A phenylalanine, presented on a loop and flanked by an arginine and a lysine, marked the binding site on this target, a transferase from Actinomycetes (possibly a single domain of it). The starting design was a helical minibinder of 67 residues. Every structure and every effect on binding described here was computed, and none was measured.

Target sequence: MEENVIVGKPELGYAVGRTYGGFGARTRLGANTTLRAGAIVYAGCEIGANTAIGHHSLVRSHVRIGDDCILGHFLVIERECRIGHRVRLSPHSHITSATVIGDDVFLGAGIRTVNDKHLIWRDPNREPDLLPPRFEPGAKVGSGSTILSGVSIGEHALVGAGSVVTRDIPGGATAYGVPAHVRPQQDET

Starting binder: HPGLFDFDDEFAEMEMDRMMDEMIAIVNENPERLKDPEFSRLYRQFIDAFYSGNFEAMQEALALMRQ

Modelled complex:
């Protein structure tokens, strides 16, 4: 681990005496996994082997990350995300709570996901209804794209940079734009 | 697995990401090219090179895809 790395950081409001390595959720790091300077990994995470987490990236609690991932710099990975194997996240992306990222996914720089379907932060009488997006195995999403709540990016789909994805993208499809539109589907052999 | 731990150069990581963005853009400009067997072969070569960490092979495939 490099300078100023924090592992096992508890969430605010946790019970007294719960810390990394104490009572409560432990964080586990696999063999040869590298945490670059300034990275913060919360309690209850499982991070596989041969995975890299870049400078100043934040991994909130109860996140699972597989093997052989390259997770870039200045990431925010919110609680309870599940990230598979051989995933590449480019720098400056915000991955909202409970997002699922399959194996072999590429997300370009500055990706934003949305998991709050109704934008109810100003409505005190209504609780959030979280509906995280899903990235199926092999999906590739270009830099600067926004993925709205509940959207599934199908396996091996290609989403162009700067897209706003408001609807599911079928497996093997290409899509781009604001809002993103599916282009002619790639033939499978 | 790809030679991830042999890649100690942050420039190389940034360049691979930039090439992926460009590859996606090329396909999105003309998605029908994926039906062309030669272009489809280059696409597959690019993807394989990305996961194997083969920077030069990515460059070669990408250069031909631009045409």
């Amino acid at each position: 681990m490099e300078e100023n790395v924090i592992v096992g950081k508890p969430e605010l409001g946790y019970a007294v005496g719960r810390t990394y390595g104490g009572f409560g959720a432990r964080t586990r790091l696999g063999a040869n996994t590298t945490l670059r300077a300034g990275a913060i990994v919360y309690a209850g995470c499982e991070i596989g082997a041969n995975t890299a987490i870049g400078h100043h990236s934040l991994v909130r609690s109860h996140v699972r990350i597989g093997d052989d991932c390259i997770l870039g710099h200045f990431l925010v990975i919110e609680r309870e995300c599940r990230i598979g194997h051989r995933v590449r996240l480019s720098p400056h992306s915000h991955i909202t709570s409970a997002t699922v990222i399959g194996d072999d996914v590429f997300l370009g720089a500055g990706i934003r996901t949305v998991n709050d379907k109704h934008l109810i932060w100003r409505d005190p009488n209504r609780e959030p209804d979280l509906l995280p997006p899903r990235f199926e195995p092999g999906a590739k999403v270009g830099s600067g794209s926004t993925i709205l709540s509940g959207v599934s990016i199908g396996e091996h789909a290609l989403v162009g940079a700067g897209s706003v994805v408001t609807r599911d993208i079928p497996g093997g499809a290409t899509a781009y734009g604001v809002p993103a539109h599916v282009r002619p589907q790639q033939d499978e052999t | 697995h790809p030679g991830l731990f042999d890649f100690d150069d942050e420039f190389a990581e940034m360049e691979m990401d930039r090439m992926m963005d460009e590859m996606i853009a090329i396909v999105n400009e003309n998605p029908e090219r994926l039906k062309d067997p030669e272009f489809s072969r280059l696409y597959r070569q690019f993807i394989d090179a990305f996961y194997s960490g083969n920077f030069e092979a990515m460059q070669e495939a990408l250069a031909l895809m631009r045409q």

That phenylalanine was the target's Phe106, with Arg88 on a nearby strand and Lys140 and Leu158 in loops. The binder met this surface mainly with its first and third helices. Each candidate was built on the best design so far, the incumbent, and compared with it.

## Candidate 1: His1Tyr

His1Tyr left predicted affinity about where it was. Neither histidine nor tyrosine made lasting contact with the target from this loop at the binder's N-terminus. Elsewhere, a backbone hydrogen bond from binder Asn28 to target Arg183 disappeared at no evident cost. The starting design remained the incumbent.

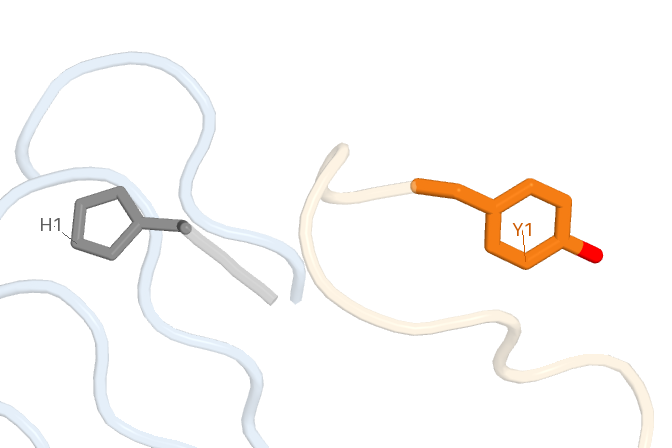
His1Tyr, with the old binder overlaid on the new pose, the old side chain in gray and the new in orange; target residues, blue in these close-ups, were too distant to be drawn. Each close-up shows one of several predicted models, with close polar atoms joined by dashes; the description keeps to bonds found in a majority of the models.

## Candidate 2: Met20Ala

With Met20Ala, the design underperformed in silico. From the binder's first helix, Met20 had lain against the target's Phe106 and Lys140, whereas the alanine variant could not be placed on the target with confidence. Methionine is long and flexible enough to fit between an aromatic ring and the hydrocarbon stem of a lysine, and a lone methyl group probably left that space unfilled. Met20 was kept.

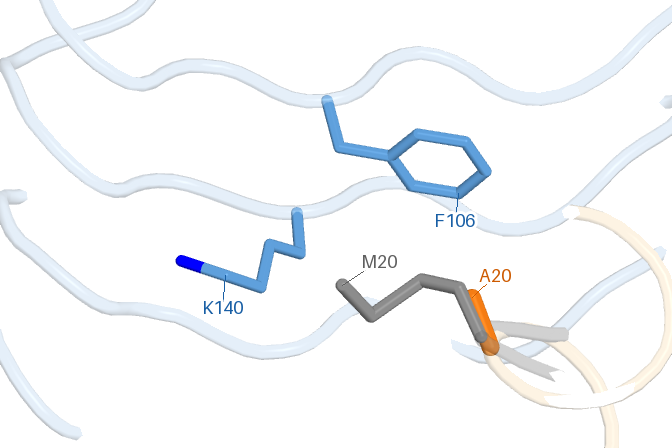
Met20Ala beside target Phe106 and Lys140.

## Candidate 3: Tyr43Phe

Tyr43Phe was level with the incumbent by the score. Both rings rested on the target's Leu158 from the binder's third helix. Since the edit removed only the hydroxyl, that group appeared to add little to this hydrophobic contact. With nothing gained, tyrosine stayed.

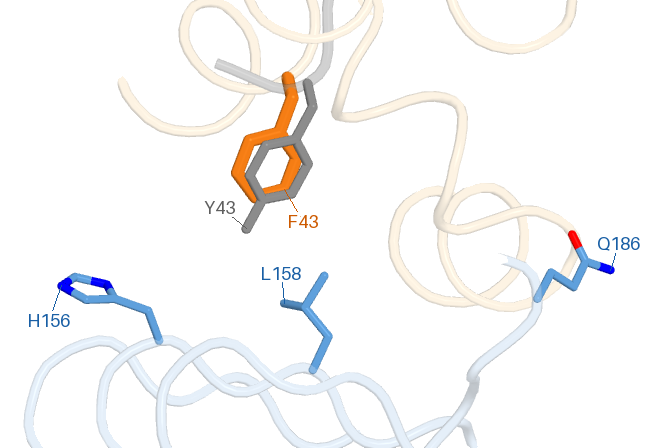
Tyr43Phe with target His156, Leu158 and Gln186.

## Candidate 4: Leu4Glu

Predicted affinity held steady with Leu4Glu. Early in the binder's first helix, the leucine had only grazed the target's Asn50 and Ile70, and the glutamate found no regular partner. So marginal a contact was apparently expendable, even in exchange for a charge. The edit was not adopted.

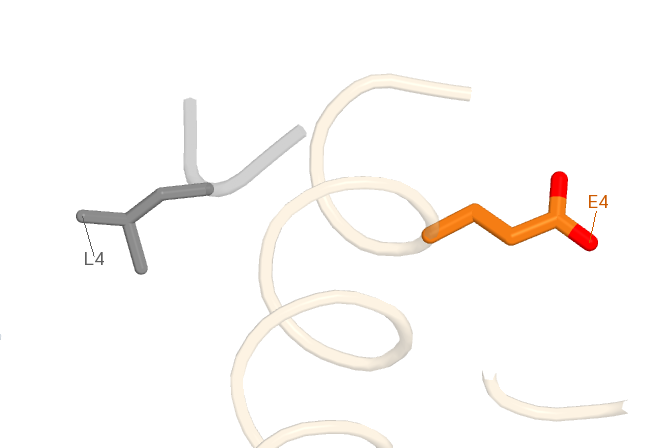
Leu4Glu, with the old binder overlaid on the new pose and no target residue near enough to be drawn.

## Candidate 5: Ile24Leu, Tyr43Glu and Phe50Leu

Ile24Leu, Tyr43Glu and Phe50Leu together were far inferior by the score, and no reliable bound arrangement emerged. In the incumbent, the binder's first helix had pressed Ile24 against target Lys140 and Leu158. Its third helix had set Tyr43 on Leu158 and Phe50 on the target's Arg88 and Phe106.

The edits moved a side-chain branch, put a charge next to a leucine and removed an aromatic ring. Any of these could have disturbed the packing, and this candidate could not separate them. All three were discarded.

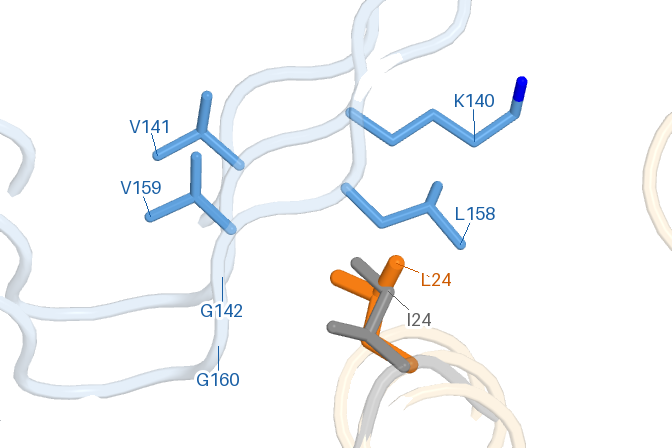
Ile24Leu with target Lys140, Leu158 and their neighbors.

## Candidate 6: Glu13Ala, Leu34Phe and Tyr51Phe

The combination of Glu13Ala, Leu34Phe and Tyr51Phe underperformed badly in silico, with no dependable pose. Binder Glu13, in the first helix, had merely brushed target Ile70 and Arg88, and Leu34, in the second, had made no consistent contact. Tyr51, in the third, had both packed against and hydrogen-bonded to the target's Asp104 and Lys140, engaging Asp104 through its backbone.

Phenylalanine lacks the hydroxyl suited to such bonds, which made Tyr51Phe a plausible cause. It was not tested alone, however, and a bulkier residue at position 34 might also have upset the binder's own fold. The incumbent stood.

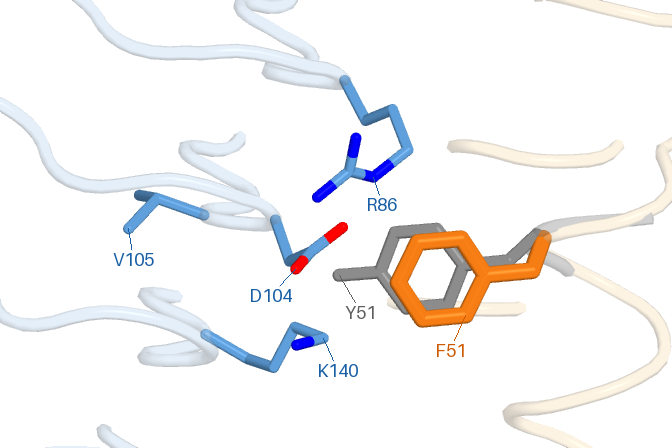
Tyr51Phe, with the variant overlaid on the earlier design's pose, near target Arg86, Asp104, Val105 and Lys140.

## Candidate 7: Ile24Met

Ile24Met made predicted affinity fall sharply. The binder's isoleucine had bridged target Lys140 and Leu158, while the methionine variant had no trustworthy placement. Both side chains are hydrophobic, so the likelier issue was shape: compact, branched isoleucine seemed to fit where a longer, more flexible chain did not. That reading was also compatible with the earlier candidate containing Ile24Leu. Isoleucine was retained.

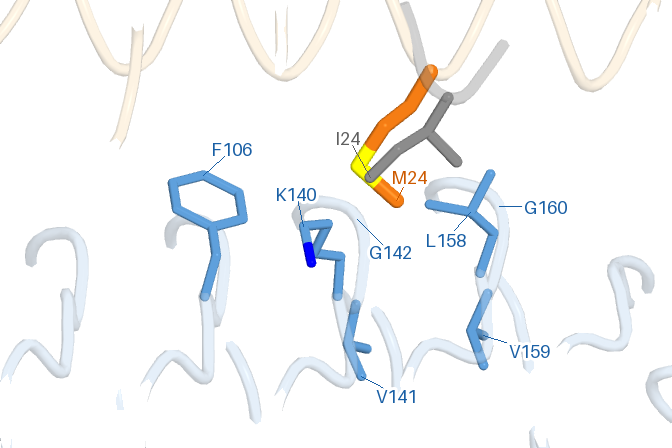
Ile24Met among target Phe106, Lys140, Gly142 and Leu158.

## Candidate 8: Phe5Glu

Phe5Glu performed on a par with the incumbent in silico. This position in the binder's first helix stayed clear of the target with either residue, which probably explained why so drastic a chemical change mattered so little. The edit was not carried forward.

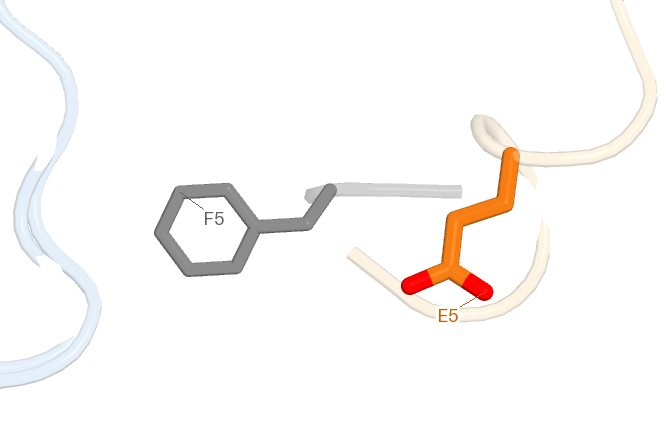
Phe5Glu, with the old binder overlaid on the new pose and no target residue within drawing range.

## Candidate 9: Gly3Phe, Asp17Asn and Asn28Val

Gly3Phe, Asp17Asn and Asn28Val together outperformed the incumbent in silico. All lay in the binder's first helix, where position 3 had no persistent target contact before or after. Asp17 had formed a salt bridge with target Arg88, hydrogen-bonded to Ser90 and leaned on Phe106. Neutral Asn17 gave up Arg88 and Phe106, kept the bond to Ser90 while also packing against it, and added bonds to Ser143 and the backbone of Ala109.

Binder Asn28 had packed on target Tyr176, with hydrogen bonds to the backbone of Ala175 and, from its own backbone, to Arg183. Val28 instead packed against Thr174 and Tyr176. A small hydrophobic side chain may have suited that patch, but no single edit could be credited. This candidate became the incumbent, with all three edits.

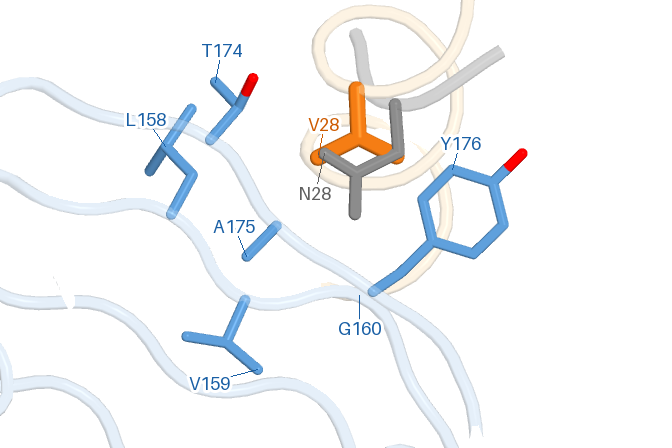
Asn28Val near target Leu158, Thr174, Ala175 and Tyr176.

## Candidate 10: Asp21Glu

The score did not distinguish Asp21Glu from the new incumbent. Midway along the binder's first helix, both acids hydrogen-bonded to the side chain and backbone of target Ser143, and the longer glutamate also reached Phe106 and Gly142.

Other binder residues shifted. Glu13 gained packing on target Ile70, Val28 on Gly160 and Asn17 on Phe106, but Asn17 lost its packing on Ser90 and its bonds to Ala109 and Ser143. The gains and losses may have cancelled, and Asp21 stayed.

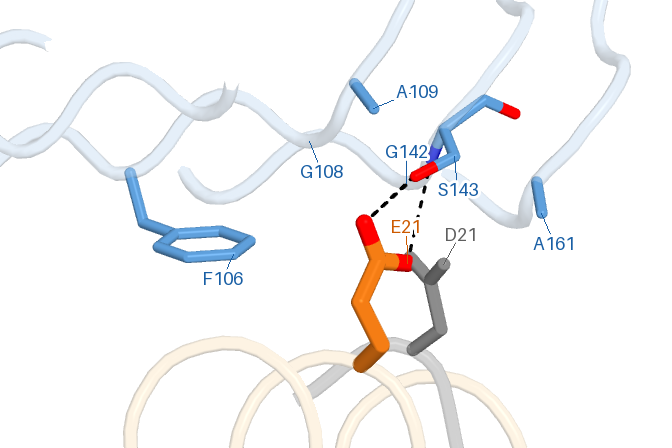
Asp21Glu with target Phe106, Gly142 and Ser143.

## Candidate 11: Pro31Met

Pro31Met proved greatly inferior by the score. At the start of the binder's second helix, proline had rested on target Arg183. Methionine kept that contact and extended to Thr174 and Pro184, while binder Asp21 lost its packing on Ser143. These contacts did not explain so large a drop. One possibility was that proline's rigid ring helped set the turn between the binder's helices. Pro31 was kept.

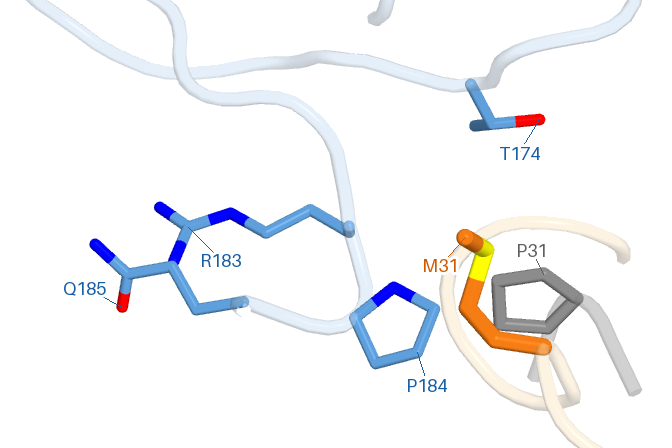
Pro31Met against target Thr174, Arg183 and Pro184.

## Candidate 12: Glu32Asp

Glu32Asp brought no appreciable change in predicted affinity. The glutamate, in the binder's second helix, had only skimmed target Gln185 and Gln186, and the shorter aspartate made no sustained contact. The charge was preserved, and the lost touch apparently counted for little. The incumbent was unchanged.

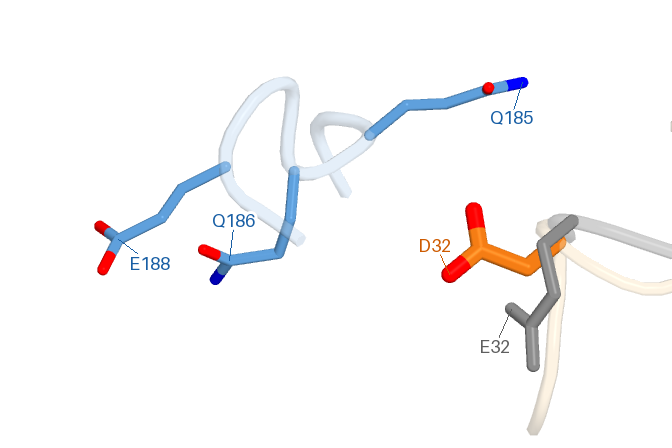
Glu32Asp near target Gln185, Gln186 and Glu188.

## Candidate 13: Phe50Leu

Predicted affinity fell with Phe50Leu, this time made alone. The ring on the binder's third helix had packed against target Arg88 and Phe106, and leucine held neither. Packing was also lost between binder Asn17 and target Ser90, Asp21 and Ser143, and Ile24 and Phe106. A new salt bridge from binder Glu13 to Arg88 did not make up the difference.

A flat aromatic face suits both an arginine and another ring, and leucine probably lacked the reach and shape to replace it. The edit may therefore have contributed to the fifth candidate's decline as well. Phe50 stayed.

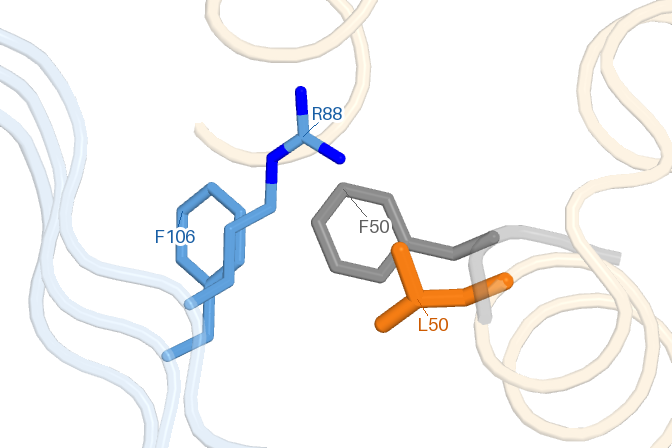
Phe50Leu facing target Arg88 and Phe106.

## Candidate 14: Met20Arg

Met20Arg underperformed by a wide margin in silico. The binder's methionine had packed on target Phe106 and Lys140, and with arginine the complex could no longer be modelled convincingly. Arginine offered length, but it would have brought a bulky positive group into a hydrophobic contact beside a lysine. Taken with Met20Ala, this suggested that the position needed both sufficient size and nonpolar character. The edit was dropped.

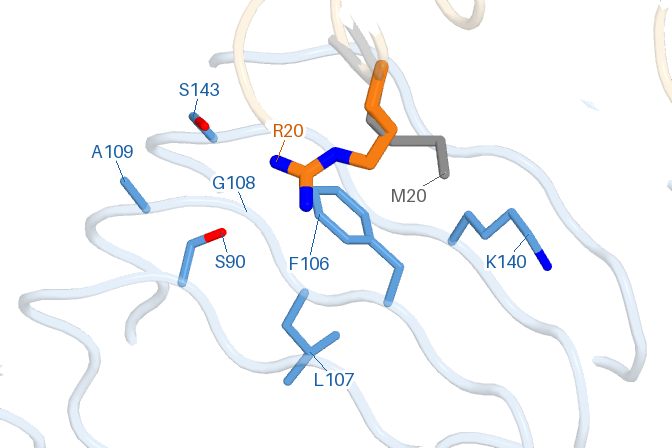
Met20Arg, with the variant overlaid on the earlier design's pose, near target Ser90, Phe106, Lys140 and Ser143.

## Candidate 15: Glu13Leu

Predicted affinity rose with Glu13Leu. In the incumbent, this glutamate in the binder's first helix had hydrogen-bonded to target His73 and packed on Pro91. Leucine simply packed against His73. An exposed hydrogen bond competes with water, so a nonpolar contact may have been worth more here, and leucine also favors helix formation. The candidate became the incumbent.

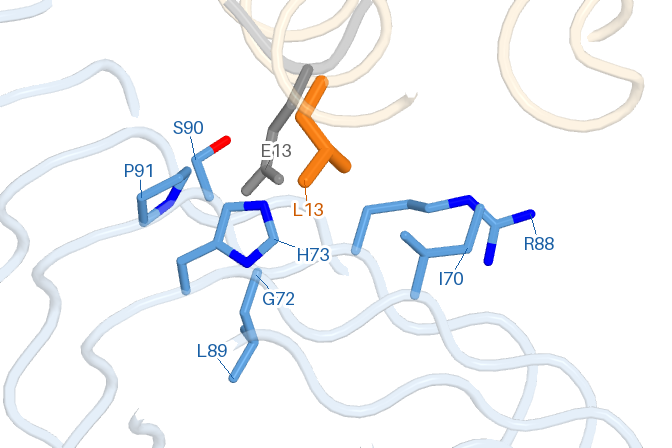
Glu13Leu with target Ile70, His73, Arg88 and Pro91.

## Candidate 16: Asn17Asp

Asn17Asp, a return to the starting residue, was superior by the score. The binder's asparagine had packed on target Ser90 and hydrogen-bonded to Ser90, Ser143 and the backbone of Ala109. Aspartate kept the Ser90 bond and recovered both the salt bridge with Arg88 and the packing on Phe106. Binder Leu13 also gained contact with target Ile70, while binder Tyr51 lost its packing and backbone hydrogen bond with Arg88.

Pairing with the arginine's charge appeared more valuable than the neutral bonds it replaced. This hinted that the ninth candidate had owed its gain to Gly3Phe, Asn28Val or both, although position 13 had changed in the meantime. The edit was kept.

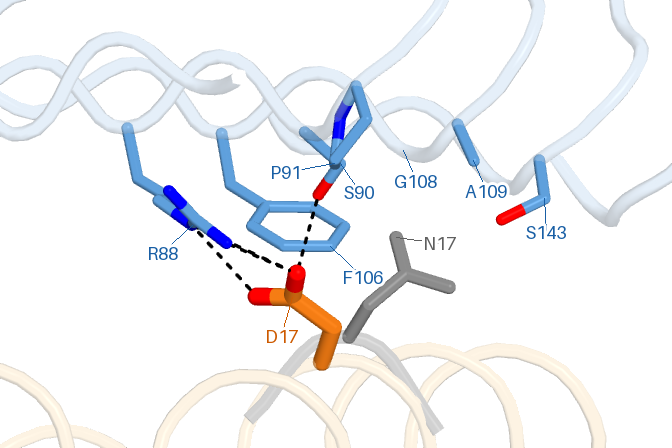
Asn17Asp with target Arg88, Ser90, Phe106, Ala109 and Ser143.

## The resulting design

The last candidate was the best overall. It differed from the starting design by Gly3Phe, Glu13Leu and Asn28Val, was far superior to it by the score, and had a confidently predicted interface.

Final binder: HPFLFDFDDEFALMEMDRMMDEMIAIVVENPERLKDPEFSRLYRQFIDAFYSGNFEAMQEALALMRQ

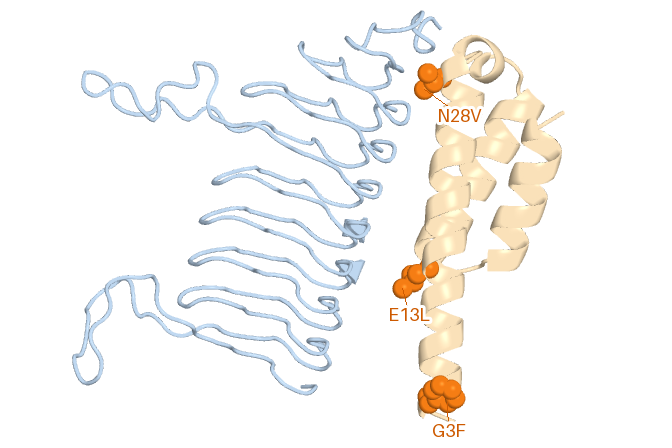
The whole final complex, with the target in pale blue, the binder in pale orange and the side chains that differ from the start as orange spheres.

## What the target wanted

The predictions favored a hydrophobic center over the target's Phe106, Lys140 and Leu158. On the binder, that meant a long nonpolar methionine at 20, a compact isoleucine at 24 and an aromatic ring at 50, facing Arg88 and Phe106. Tyrosine and phenylalanine served equally at 43, on Leu158. Nonpolar residues flanked this center, with Leu13 near target Ile70 and Val28 on Leu158, Thr174 and Tyr176, although the valine's contribution was never isolated.

Around it, the predictions favored aspartate at binder position 17, paired with target Arg88 and Ser90, and accepted either acid at 21 for Ser143. They supported keeping the binder's Pro31 and, less certainly, Tyr51 with its hydrogen bonds to target Asp104 and Lys140. The edits tried at binder positions 1, 4, 5 and 32 made little difference.

The changes to avoid, by these predictions, were shrinking or charging the binder's Met20, reshaping Ile24, removing the ring of Phe50 and replacing Pro31 with a flexible side chain, even one that touched more of the target.